The target is a bacterial HAD family hydrolase.

Target sequence: MSNKKIYAFDVDDTLEISKGPVPVGELRRLRLEGHVVGLCGNWAVFTNAVPGWENLVSFLGPVGTSKEEFLRQIKKYCKANEYILVGNDPAVFGGSNDRGAASAAGWRFIQEQNFANGER

Starting minibinder: MKEISDDELDKIKASIMKALQTRMNELQQALDEGEVEPGEETIERIEELVDRIEELMDEFDLDEDQRTQFILLIFFAEYAIEPFDERLAKQQQ

Here is the predicted structure of the unmutated complex.
């Protein structure tokens, strides 16, 4: 049976198109492996920078709510074997608290550099 | 139920995703400008997209992965509207 996971990616300082270490091609690889991929961050930057994004990602957000609430709602709506947020640690970067949001929403957190180094 | 090729299904999903992203940009802009409610047209377009997604799910025999993708589109559409509904309710207090 499918070992489907849901991966949510922060954009700024996480993805290569916005100064991060994760190439967009890795998102396509996850999809080819049968996983669901979407964005939890600055999605407008992604949709402007990535041709064909509408075939690559399955969700964008948040809009008008916190990352924690967005992630919580995804988990409520969709079954998967695992829920993973790939993003920044605020102690290293001055951005949003992705680790805290993931923890509060019951998602596993992978720091962006560790994902780039092969962590899944 | 009808059958649909993966290629045709992907095109439909992509079209809906683009339409939702357009509406999401409008909602985000309203929030950035401090507006307490989105335009009625934006809400109507999102609701039309939800209706279309539900019709597609009823019309075609989707496998589990395809069904997950369409449920996420419904979530995406409904989630985008909800914060504005909460703000309007609080303003009416």
């Amino acid at each position: 049976m499918s070992n489907k996971k849901i991966y949510a990616f922060d954009v700024d300082d996480t993805l290569e198109i916005s100064k991060g270490p994760v190439p967009v091609g890795e998102l396509r690889r996850l999809r080819l492996e049968g996983h669901v991929v979407g964005l939890c961050g600055n999605w407008a930057v992604f949709t402007n920078a990535v041709p064909g994004w509408e075939n690559l990602v399955s969700f964008l957000g948040p809009v008008g709510t916190s990352k924690e609430e967005f992630l919580r709602q995804i988990k409520k709506y969709c079954k998967a074997n695992e829920y993973i947020l790939v993003g920044n640690d605020p102690a290293v970067f001055g951005g949003s608290n992705d680790r805290g949001a993931a923890s509060a929403a019951g998602w596993r957190f992978i720091q962006e550099q560790n994902f780039a180094n092969g962590e899944r | 139920m009808k059958e649909i090729s993966d290629d045709e299904l992907d095109k439909i999903k992509a079209s809906i995703m683009k339409a939702l992203q357009t509406r999401m940009n409008e909602l985000q802009q309203a929030l950035d400008e401090g507006e307490v409610e989105p335009g009625e047209e934006t809400i109507e377009r999102i609701e039309e997209l939800v209706d279309r997604i539900e019709e597609l799910m009823d019309e075609f025999d989707l496998d589990e992965d395809q069904r997950t993708q369409f449920i996420l589109l419904i979530f995406f559409a409904e989630y985008a509207i909800e914060p504005f509904d909460e703000r309007l309710a609080k303003q009416q207090q």

Nothing here was measured experimentally; all structures and binding effects are computational predictions.

## Candidate 1: K13->H/E82->Q

Binder K13, on helix 1, sat near the target's positively charged R31, while loop residue E82 had no steady contact. The pair was worth a look, because it improved predicted binding, and it became the parent sequence. H13 grazed target E54, Q82 grazed E69 and Q73, and binder Y79 gained a hydrogen bond to the target's V63 backbone. Relief of charge repulsion may have helped, though neither substitution was tested alone.

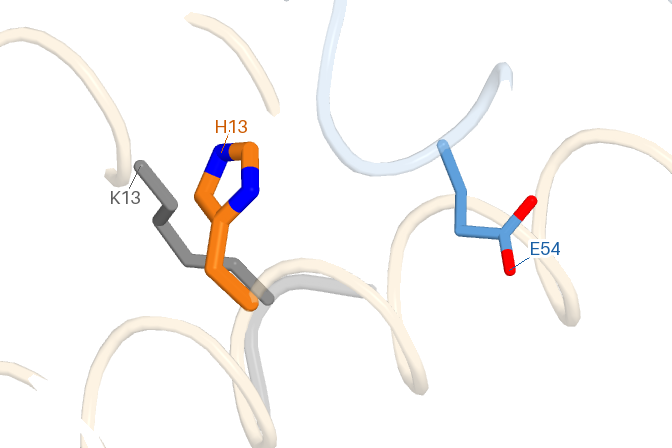
K13->H beside target E54, with the old side chain gray, the new one orange and target residues blue. Each close-up shows one of several predicted models, with close polar atoms joined by dashes; the discussion ignores those that don't recur across predictions.

## Candidate 2: F76->Y/Y79->F

On binder helix 3, F76 rested against target L60, while Y79 contacted P62, V63, T65, F70 and Q73, hydrogen bonding to T65 and the V63 backbone. The binder bearing both substitutions was predicted to underperform the parent sequence badly and was dropped. Y76 added target F70, but F79 kept only Q73. Losing the hydroxyl at 79 probably removed an anchor, although burying one at 76 could also have been costly.

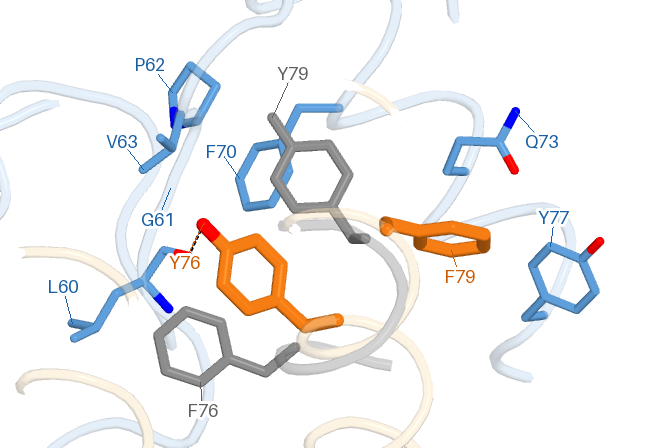
F76->Y/Y79->F with target L60, G61, P62, V63, F70, Q73 and Y77.

## Candidate 3: Q28->M/L31->Q

Late in binder helix 1, Q28 brushed target P62, V63 and G64, and L31 leaned on V63. With these substitutions, predicted affinity worsened sharply, so the parent sequence stayed. No reliable bound arrangement emerged, leaving no contacts to interpret. A polar glutamine may have been a poor partner for the target's valine.

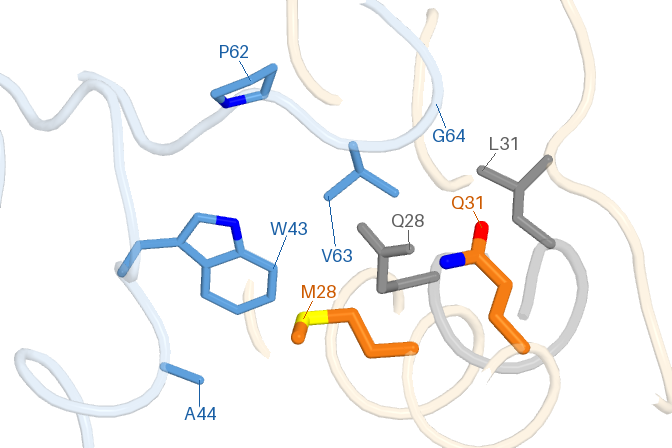
Q28->M/L31->Q with target W43, A44, P62, V63 and G64.

## Candidate 4: A80->L

Binder A80, on helix 3, made only glancing contact with target V63. Against the parent sequence, this candidate came out far ahead in the predictions and was carried forward. L80 still only grazed V63, so local contacts did not explain the gain. Binder H13 acquired hydrogen bonds to the target's E54 and V57 backbones, suggesting that the larger leucine adjusted how the helices sat.

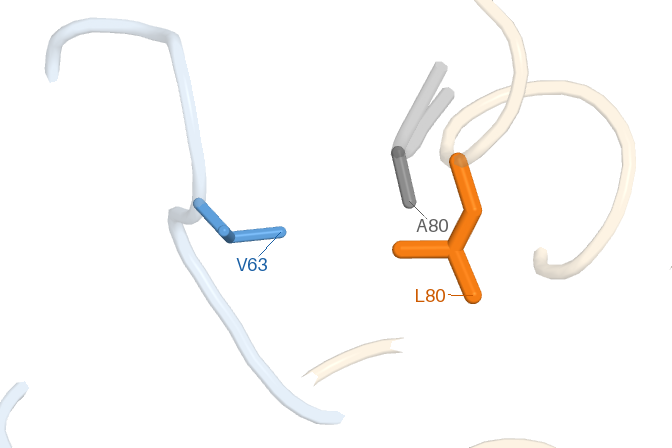
A80->L beside target V63.

## Candidate 5: Q82->F

Binder loop residue Q82 now hydrogen bonded to target Q73. Q82->F impaired predicted binding and was not kept. Phenylalanine found no stable partner, and binder Y79 lost its bond to the target's V63 backbone and its packing against T65. The ring apparently gave up a polar contact without finding a hydrophobic one.

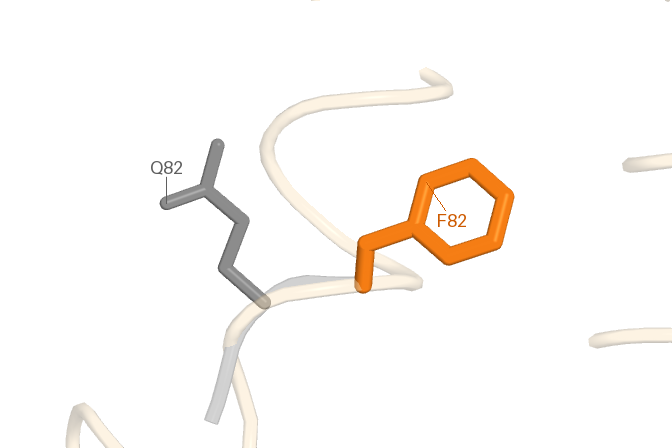
Q82->F with the old binder overlaid on the new pose and no target residue close enough to draw.

## Candidate 6: F75->E

Binder F75, on helix 3, lay against target Y77 and C78. The binder bearing F75->E underperformed the parent sequence in the predictions and was set aside. E75 retained only Y77, and binder Q82 lost its bond to target Q73. A carboxylate is costly to strip of water and probably suited this patch less than an aromatic ring.

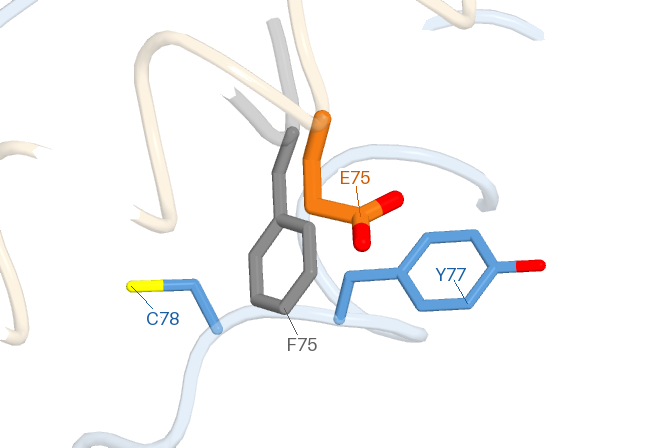
F75->E with target Y77 and C78.

## Candidate 7: A14->I

Binder A14, on helix 1, sat against target E54. After A14->I, computed affinity worsened, so alanine stayed. Isoleucine touched both E54 and N55, and the contacts did not explain the decline. A branched hydrophobe may have fitted poorly against this polar target loop.

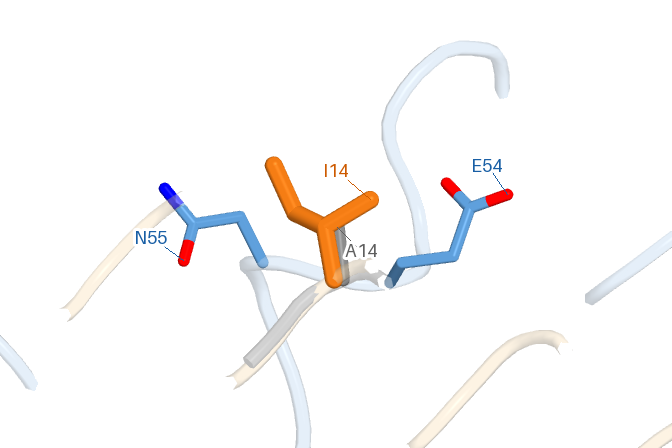
A14->I with target E54 and N55.

## Candidate 8: L31->M

In this parent sequence, binder L31 on helix 1 only skimmed target G64. The methionine candidate fell far behind in predicted binding and was discarded. Its placement on the target was too uncertain to read contacts from. Since even this conservative substitution was costly, leucine's shape may have mattered, perhaps for the binder's own packing.

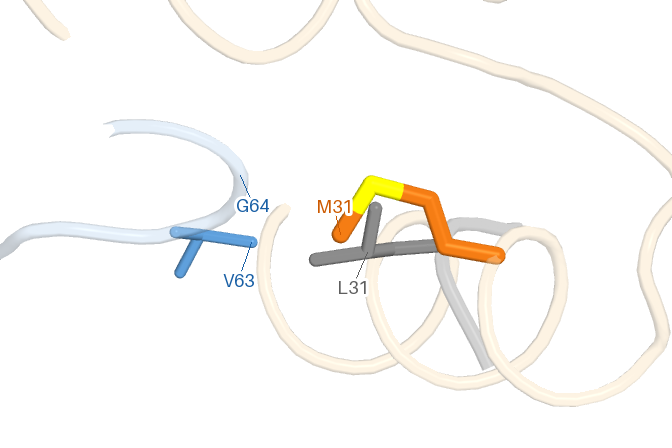
L31->M with target V63 and G64.

## Candidate 9: T68->S/Q69->W

Early in binder helix 3, T68 lightly touched target K4, and Q69 just reached R31. This pair improved modelled binding and became the parent sequence. S68 settled against K4 and W69 against R31 and V36, while binder D10 and H13 gained hydrogen bonds to target N55 and S58, respectively. Tryptophan's broad ring suits both arginine and valine, a plausible source of the gain, but its effect was not separated from serine's.

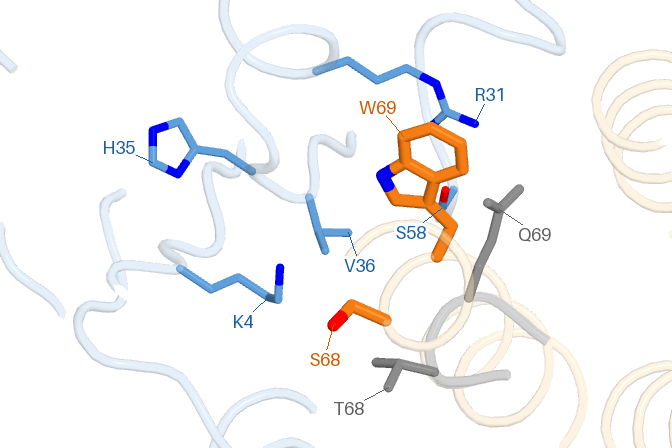
T68->S/Q69->W with target K4, R31, H35, V36 and S58.

## Candidate 10: K18->R

Binder K18, on helix 1, packed against target E54 and formed a salt bridge with it. The binder bearing K18->R was predicted to perform like the parent sequence, which was retained. Arginine made the same contacts, so either positive side chain appeared to serve.

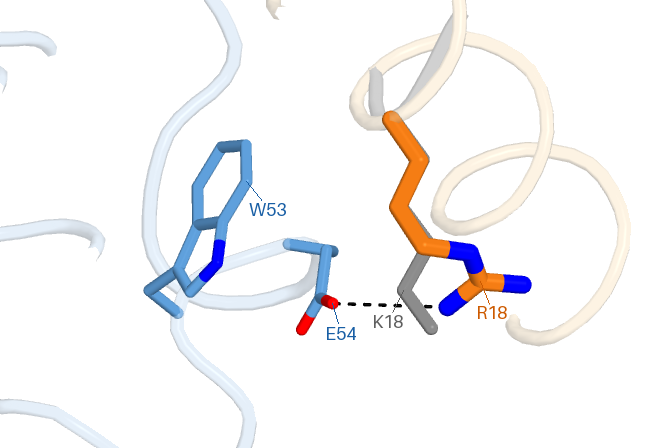
K18->R with target W53 and E54.

## Candidate 11: F76->W

Binder F76, on helix 3, nestled against target F59 and L60. With tryptophan there, expected affinity worsened, and the substitution was dropped. W76 kept both partners and added a hydrogen bond to the L60 backbone, but binder M17, W69 and Y79 lost contact with target L60, V36 and P62, respectively. The larger ring probably disturbed more packing than its new bond repaid.

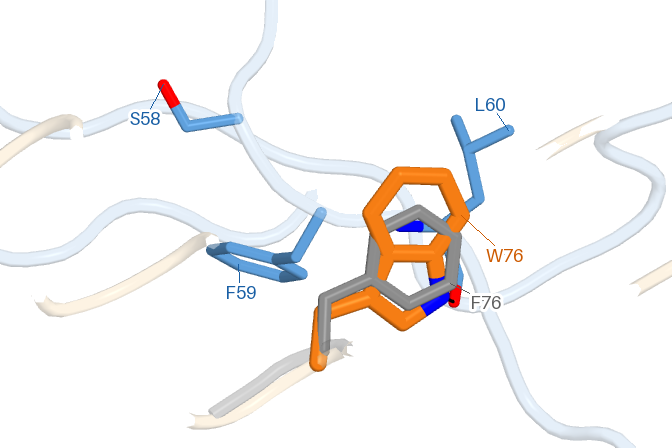
F76->W with target S58, F59 and L60.

## Candidate 12: F76->W/D85->E

Here the replacement of binder F76, which contacted target F59 and L60, was paired with one at D85, a helix 4 residue without a steady partner. The set ranked below the parent sequence in predicted binding and was not kept. W76 again bonded to the L60 backbone, while E85 stayed unengaged. Binder M17 and Q21 lost target L60, and W69 lost V36, consistent with the same crowding.

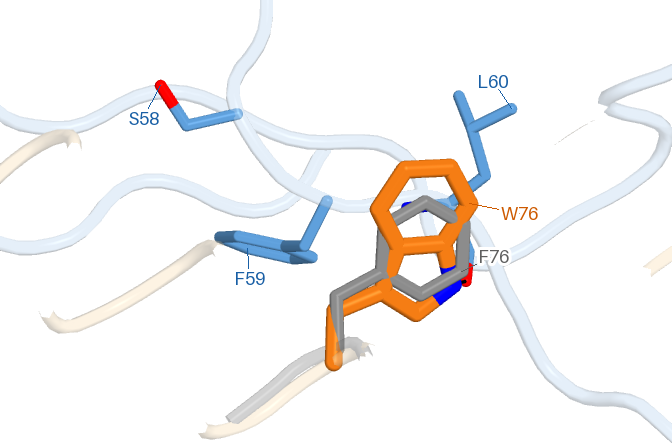
F76->W in the double substitution, with target S58, F59 and L60.

## Candidate 13: M24->I

Binder M24, on helix 1, spanned target W43, L60 and V63. M24->I impaired computed binding, so methionine remained. Isoleucine kept W43 and L60 but missed V63, and binder Q21, N25 and L31 also lost packing. Methionine's longer, flexible chain likely covered this hydrophobic patch better.

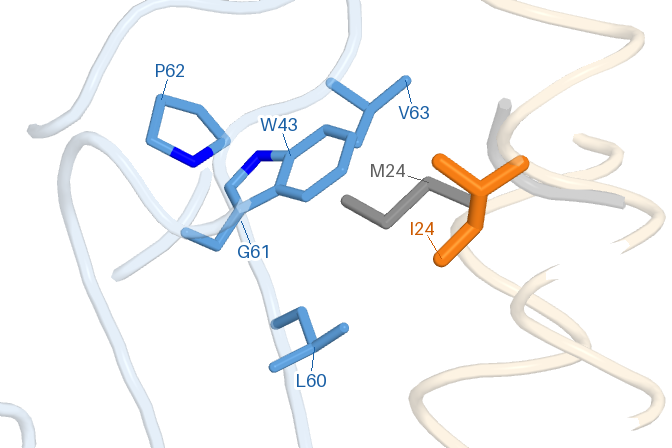
M24->I with target W43, L60, G61, P62 and V63.

## Candidate 14: P83->V/R87->K

Binder loop residue P83 had no consistent contact, while R87 on helix 4 hydrogen bonded to the target's V63 backbone and lay against G64 and T65. The binder bearing both substitutions roughly matched the parent sequence in the predictions and was not adopted. V83 brushed target V63, G64 and T65, K87 disengaged, and binder L27 picked up V63. Either the new packing compensated, or arginine's contacts had contributed little.

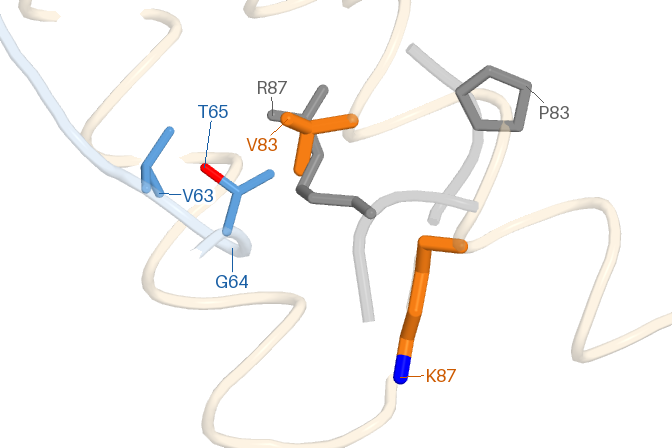
P83->V/R87->K with target V63, G64 and T65, the old binder overlaid on the new pose.

## Candidate 15: Y79->I/L80->Q

On binder helix 3, Y79 linked the target's P62, V63 and T65 to F70 and Q73, while L80 grazed V63. With both replaced, predicted affinity dropped steeply, and the parent sequence stayed. I79 contacted target F70, Q73 and I74 but lost the loop contacts, hydrogen bonds included. Q80 bonded to the L60 backbone. The missing tyrosine hydroxyl was again a likely cause, but losing the previously helpful leucine could have mattered too.

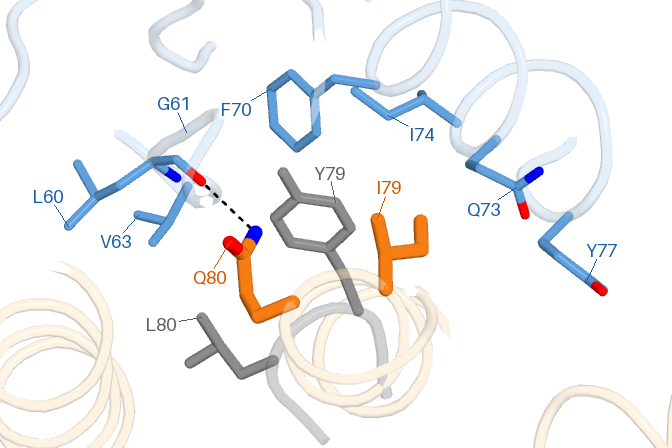
Y79->I/L80->Q with target L60, G61, V63, F70, Q73, I74 and Y77.

## Candidate 16: N25->M/F76->I

Binder N25, on helix 1, touched target W43, and F76, on helix 3, contacted F59 and L60. This set trailed the parent sequence in modelled binding and was dropped. M25 reached target W43 and A44, but I76 scarcely met F59. The binder shifted, and its D10 and H13 lost their hydrogen bonds. Isoleucine may have underfilled the space at 76, though M25 could have shared responsibility.

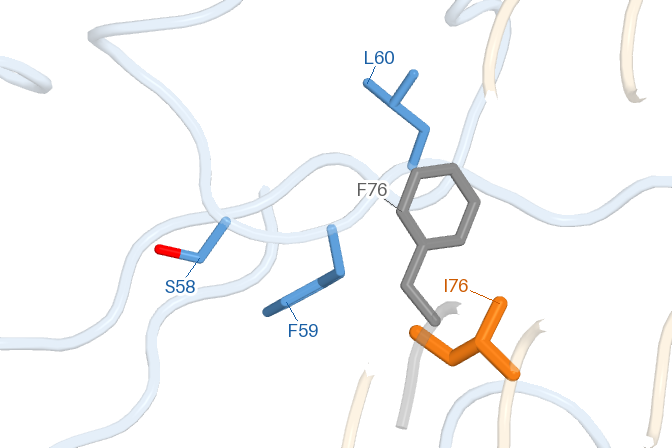
F76->I with target S58, F59 and L60.

## The resulting design

Candidate 9 was the best overall, carrying K13->H/T68->S/Q69->W/A80->L/E82->Q. Its predicted binding was far better than the starting design's, and its interface was modelled with confidence.

Final sequence: MKEISDDELDKIHASIMKALQTRMNELQQALDEGEVEPGEETIERIEELVDRIEELMDEFDLDEDQRSWFILLIFFAEYLIQPFDERLAKQQQ

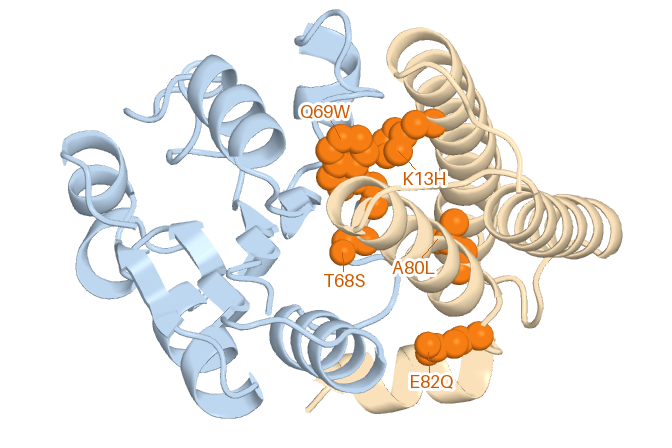
The whole final complex, with the target pale blue, the binder pale orange and side chains that differ from the start as orange spheres.

## What this target wants

The predictions favored a binder whose helices 1 and 3 covered the target's hydrophobic surface around W43, F59, L60, V63 and F70. Binder M17, M24, L72, F75, F76 and Y79 formed that core. The preferred side chains were a long, flexible hydrophobe at 24, an aromatic at 75, a phenylalanine-sized ring at 76, and tyrosine at 79, able to pack and hydrogen bond at once. Leucines at 31 and 80 mattered despite modest direct contact.

Around the core, the predictions favored a small residue at binder position 14 and accepted either lysine or arginine at 18, both facing target E54. Glutamine at 82 supplied a polar partner for target Q73. Binder H13 with Q82, and S68 with W69, were favored as pairs.

The changes to avoid, by these predictions, were a negative charge at 75, isoleucine at 14 or 24, phenylalanine at 82, and the tested replacements of L31, F76 and Y79. An added contact or hydrogen bond was no assurance of better predicted binding, particularly when neighboring residues lost their packing.